The target is a bacterial PIN domain-containing protein.

Target sequence: MNIVLDTSVLVAAMRSQHGASQQLLRQLPSPHFTPALSVALYMEWQSVLTRPEHRPPGISNAQMLGFLRYLASLSRLQDIYYLWRPFLRDPTDDMVLECAVASHSRFIVTHNIKDFRRSQELGVEAVMPSHCLKHLETLP

Starting minibinder sequence: MSLEELIEEFKRVYNQKENGEISKEEFIAKMRPITKAMWEEYKKENGEDEDSAWWFLLQVIFAVLA

All structures and effects on binding described here are a model's predictions, presumably reasonable but not measured.

## Mutant 1: Y14W

What does Y14W, a larger ring in the binder's first helix, do? Predicted affinity rises. Tyrosine touches only target Y70, whereas tryptophan spans target R69, Y70 and S73, and binder E18 gains a salt bridge to that arginine. The broader coverage probably helps, and this mutant becomes the running best.

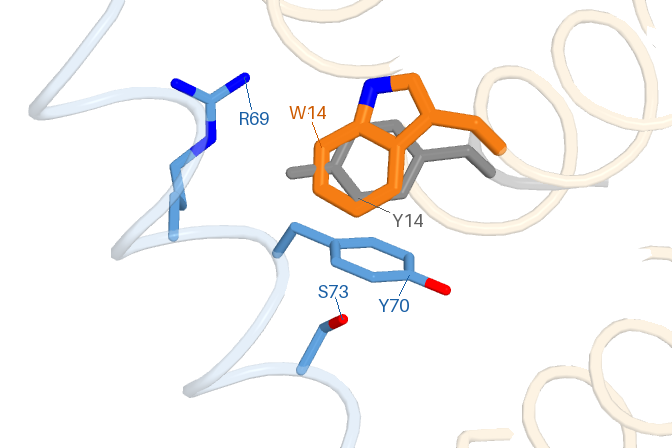
Y14W with target R69, Y70 and S73, showing the old side chain in gray, the new one in orange and target residues in blue. Here and below, any dashes link polar atoms that lie close in one sampled model; the discussion ignores those that don't recur across predictions.

## Mutant 2: R32E

How does R32E, a charge reversal in helix 2, fare? It is predicted to be deleterious. Arginine lies along the target's P29, S30 and P31 loop and hydrogen-bonds to the S30 backbone. Glutamate keeps only the P29 contact, so the running best retains its arginine.

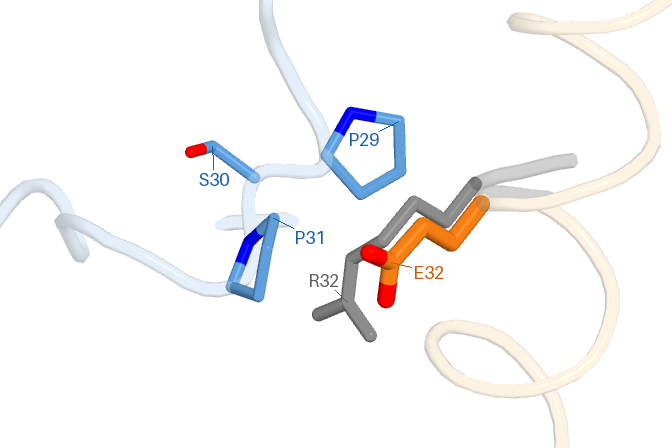
R32E beside target P29, S30 and P31.

## Mutant 3: T35K

What if T35K puts a long, charged side chain in helix 2? Predicted affinity falls. Like threonine, lysine touches target P29, and it adds contact with target L28 and a hydrogen bond to the target's R26 backbone. These gains do not explain the decline.

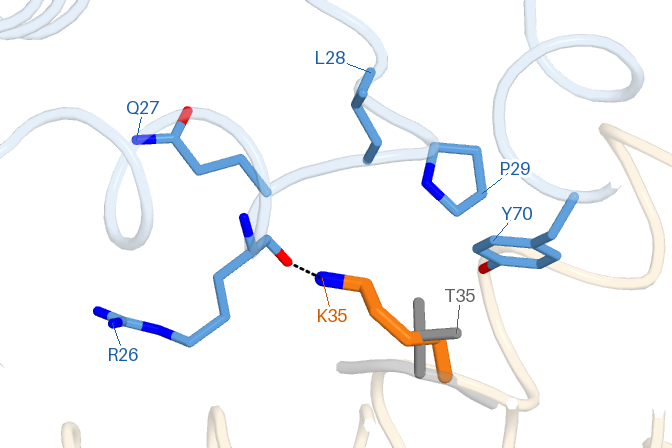
T35K among target R26, Q27, L28, P29 and Y70.

## Mutant 4: R32H

Does R32H, a compact polar ring, change anything? The substitution is predicted to be neutral. Histidine still touches target P31, and the backbone hydrogen bond moves from target S30 to P29, perhaps an even trade. The running best stays as it is.

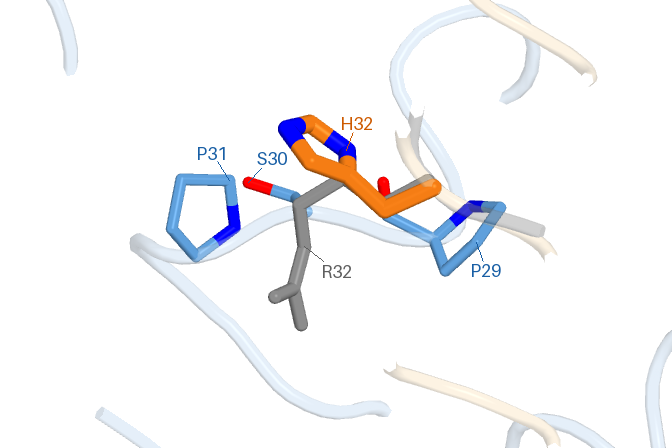
R32H with target P29, S30 and P31.

## Mutant 5: L58F

What comes of an aromatic ring in helix 3, with L58F? The predicted effect is deleterious. Leucine and phenylalanine both meet target M14 and F67, so the extra bulk finds no new partner. Meanwhile, helix 2 loses contacts with target P29 and S30, which may reflect a poorer overall fit.

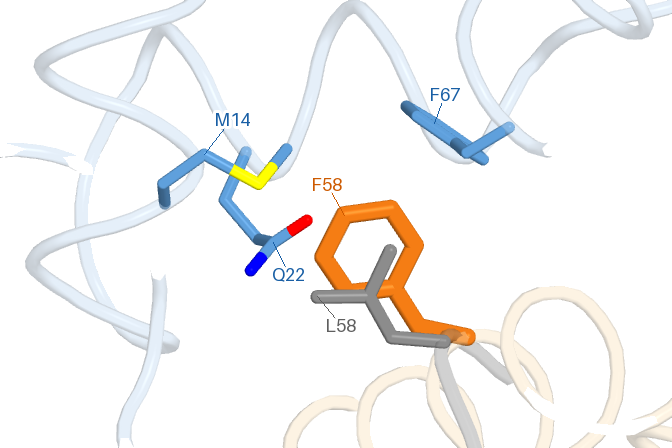
L58F near target M14, Q22 and F67.

## Mutant 6: W54F

How does a smaller ring, W54F, do in helix 3? Predicted affinity falls. Phenylalanine keeps tryptophan's contacts with target A13, Q22, L25 and F67 and adds M14. However, it lacks the ring NH needed to hydrogen-bond to the target's A13 backbone, a plausible cause of the loss.

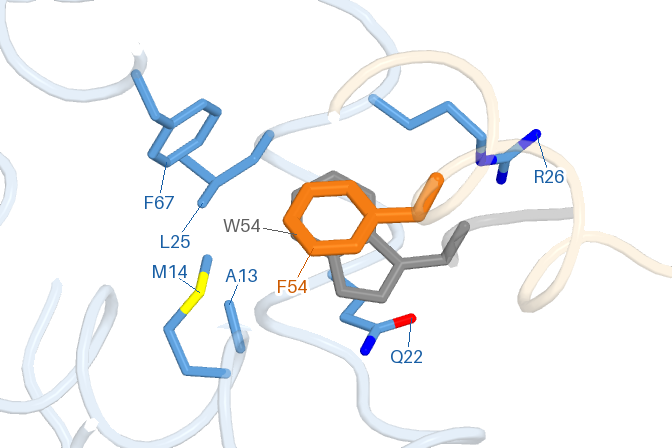
W54F among target A13, M14, Q22, L25, R26 and F67.

## Mutant 7: W54Q

And W54Q, a polar amide at the same position? It is predicted to be deleterious too. Glutamine touches only target Q17, giving up tryptophan's packing and its backbone hydrogen bond. Together with W54F, this suggests that the site favors a large ring and a hydrogen-bond donor in one side chain.

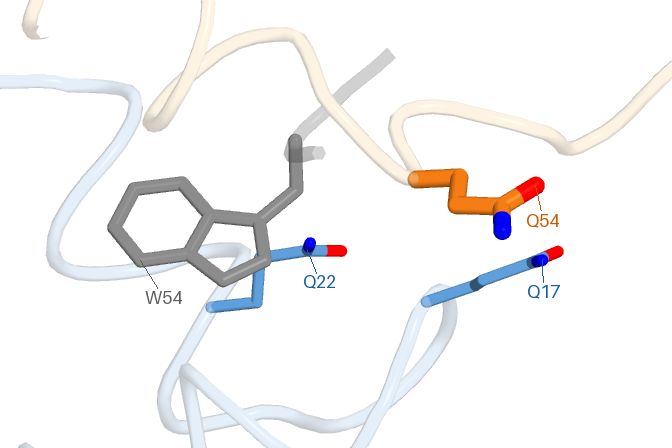
W54Q with target Q17 and Q22, the old binder laid onto the new pose.

## Mutant 8: T35F

What happens when T35F adds hydrophobic bulk to helix 2? Predicted affinity drops. The ring keeps threonine's contact with target P29 and reaches target Y70, but binder F27, M31 and R32 each lose a contact. Since lysine also does worse here, the position may suit a small side chain.

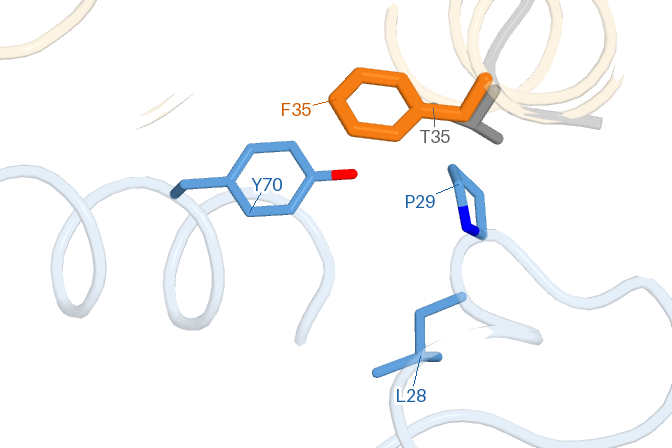
T35F beside target L28, P29 and Y70.

## Mutant 9: R32Q

Does removing a charge with R32Q matter? Predicted affinity is about unchanged, and the substitution is not kept. Glutamine touches only target P29 and makes no hydrogen bond to the loop, so arginine's bond to target S30 appears dispensable. Losing it cannot alone explain R32E.

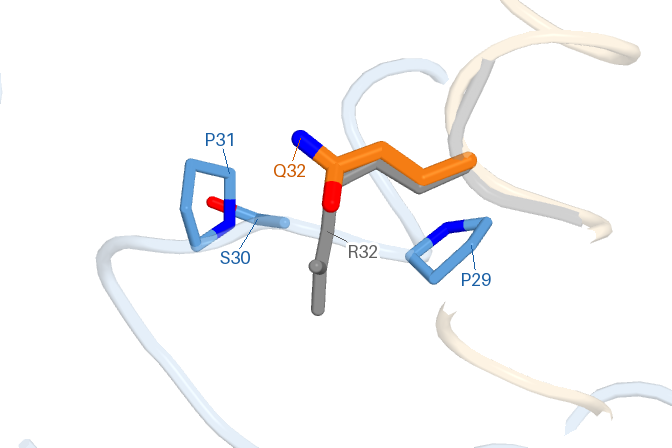
R32Q next to target P29, S30 and P31.

## Mutant 10: R32Y

How does the aromatic substitution R32Y compare? It is predicted to be deleterious. Tyrosine rests against target P29 and P31 without arginine's hold on S30, and the salt bridge between binder E18 and target R69 disappears. A large ring may be awkward to accommodate beside this loop.

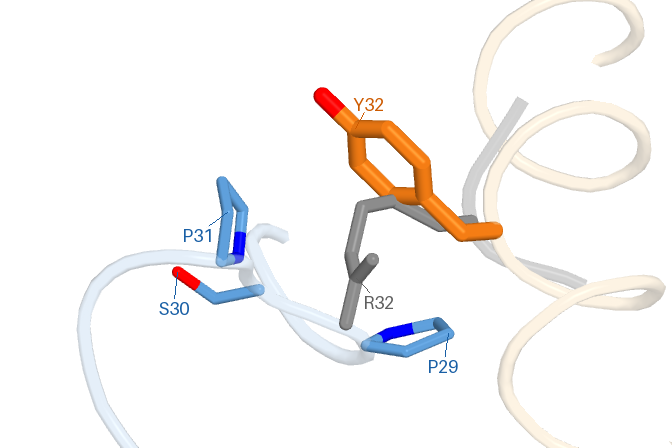
R32Y alongside target P29, S30 and P31.

## Mutant 11: F10A

What follows when F10A trims a helix 1 side chain to a methyl group? Predicted affinity falls sharply. Phenylalanine sits against target Y70, while alanine makes no lasting contact with the target. The ring probably matters for burying that tyrosine, and it may also support the binder's own fold.

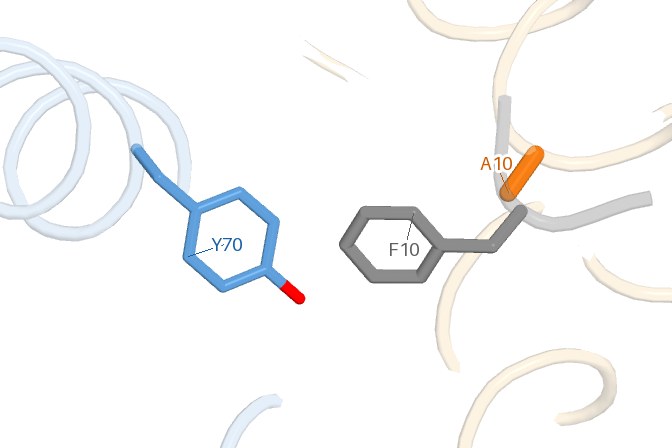
F10A with target Y70.

## Mutant 12: K17E

What does reversing a helix 1 charge with K17E do? It is predicted to be strongly deleterious. Both side chains only graze target S73, so their direct contacts do not explain so large an effect. Binder W14 does lose its contact with that serine, and longer-range electrostatics might contribute.

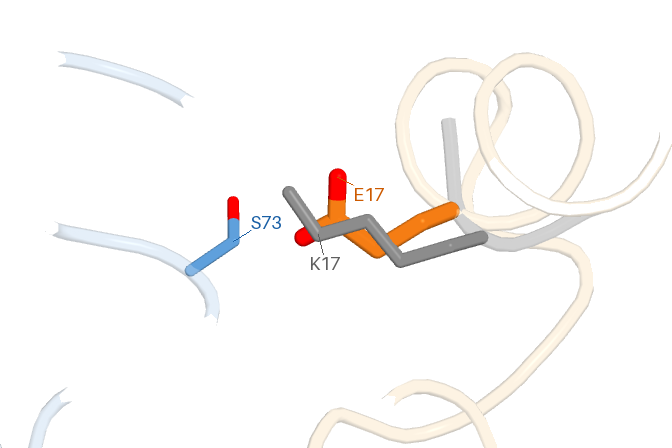
K17E near target S73.

## Mutant 13: R32K

What about R32K, which preserves the positive charge? Predicted affinity falls. Of arginine's three partners in the target loop, lysine reaches only P29. The neutral R32Q mutant does the same, so this contact cannot account for the difference, and charge alone seems insufficient here.

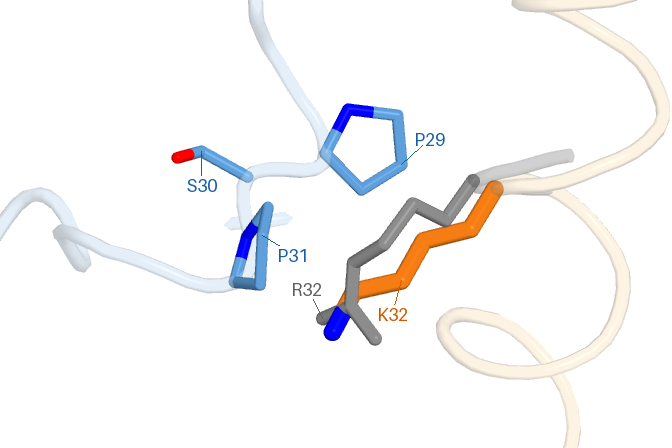
R32K beside target P29, S30 and P31.

## Mutant 14: R32W

How does the largest ring fare in R32W? Predicted affinity falls steeply. Like tyrosine, tryptophan meets target P29 and P31 and loses the bond to S30. Contacts leave the size of the drop unexplained, though the trend from histidine through tyrosine to tryptophan suggests a growing cost for rigid bulk.

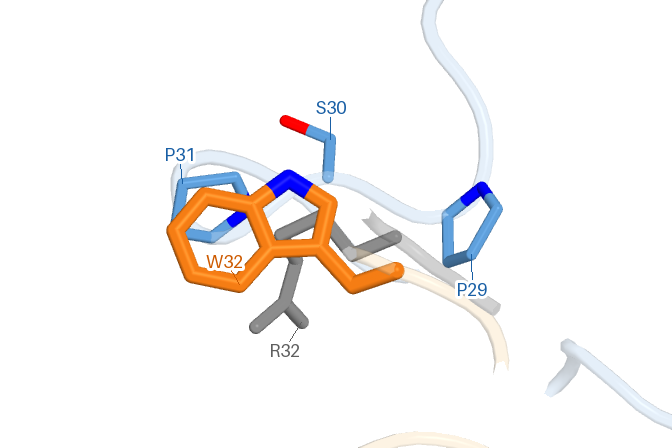
R32W with target P29, S30 and P31.

## Mutant 15: L57Y

Does L57Y in helix 3 make a difference? The predicted effect is neutral. Leucine has no consistent target partner in this pose, and tyrosine merely brushes target L28 and Y70, probably too lightly to matter. The running best still carries Y14W alone.

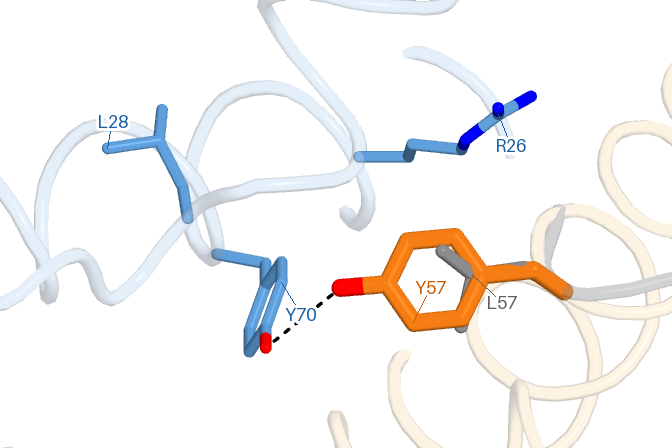
L57Y near target R26, L28 and Y70.

## Mutant 16: F62I

What if F62I swaps a helix 3 ring for a branched side chain? The substitution is predicted to be beneficial. Phenylalanine presses against target I59, Q63 and F67, whereas isoleucine only skims the first two.

The binder shifts, bringing its F27 against target Y70, its A53 against target Q22 and its W54 against target M14. Losses include binder E50's salt bridge to target R26 and binder W54's hydrogen bond to target A13. The smaller residue may let the helices settle into a better overall fit. Y14W+F62I becomes the running best.

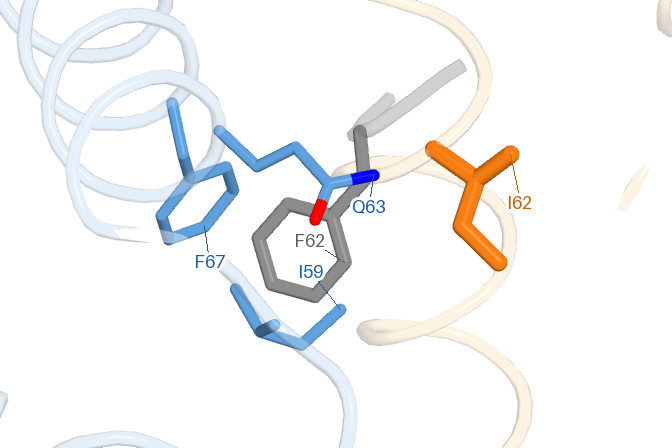
F62I with target I59, Q63 and F67.

## Mutant 17: F27H

How does the new running best respond to F27H in helix 2? The effect is predicted to be strongly deleterious. Phenylalanine contacts target Y70, S73 and L74. In a shifted pose, histidine keeps only S73, to which it hydrogen-bonds. That polar bond apparently cannot replace hydrophobic packing against the tyrosine and leucine.

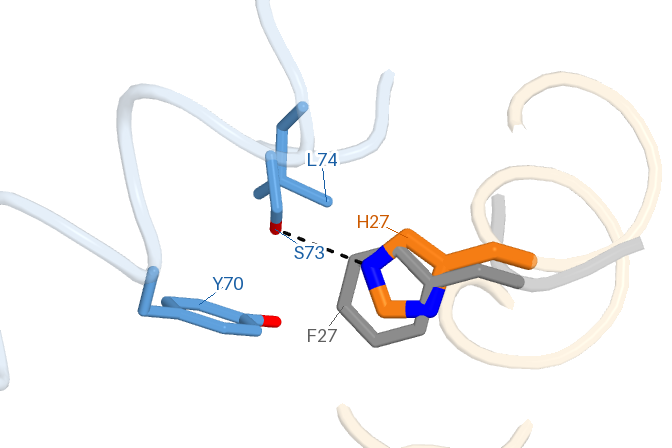
F27H among target Y70, S73 and L74.

## Mutant 18: V60N

What does V60N, a polar substitution in helix 3, bring? Predicted affinity falls a long way. Valine nestles against target F67 and Y70, but asparagine holds no stable contact and the pose shifts. An amide is costly to remove from water, so it probably suits this aromatic patch poorly.

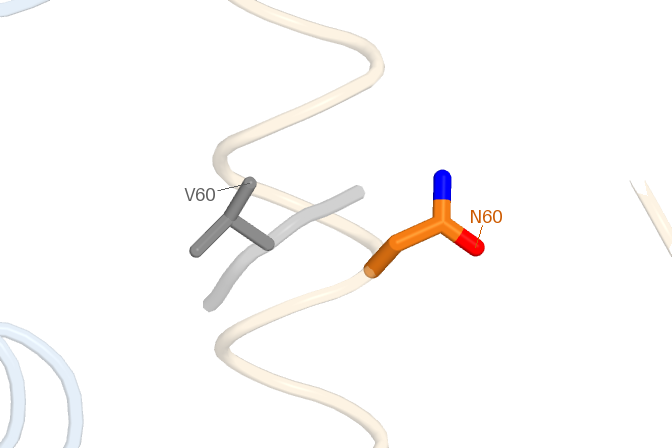
V60N with the old binder laid onto the new pose and no target residue near enough to draw.

## What the predictions favor

The best design overall is Y14W+F62I, with a confidently modelled interface and a large predicted improvement over the start.

Final sequence: MSLEELIEEFKRVWNQKENGEISKEEFIAKMRPITKAMWEEYKKENGEDEDSAWWFLLQVIIAVLA

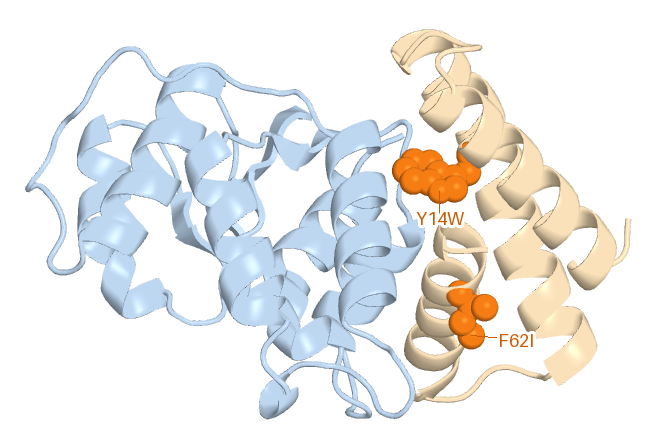
The final complex, with the target in pale blue, the binder in pale orange and the Y14W+F62I side chains as orange spheres.

The predictions favor a hydrophobic surface around the target's F67, Y70 and L74. On the binder, this means aromatic rings at F10 and F27, the broad ring of W14 and a nonpolar V60. Binder position 54 favors tryptophan, which combines packing with a backbone hydrogen bond, made to target M14 in the final pose.

Elsewhere on the binder, modest size is favored: threonine at 35, leucine at 58 and isoleucine at 62. Position 32 accepts arginine, histidine or glutamine, and 57 tolerates tyrosine, although most of these preferences come from before F62I shifts the pose.

The predictions argue against glutamate at binder position 17, against glutamate, lysine or large rings at 32, and against extra bulk at 35 or 58. They also strongly disfavor removing the ring at 10 or placing polar side chains at 27 and 60, where the binder covers target Y70.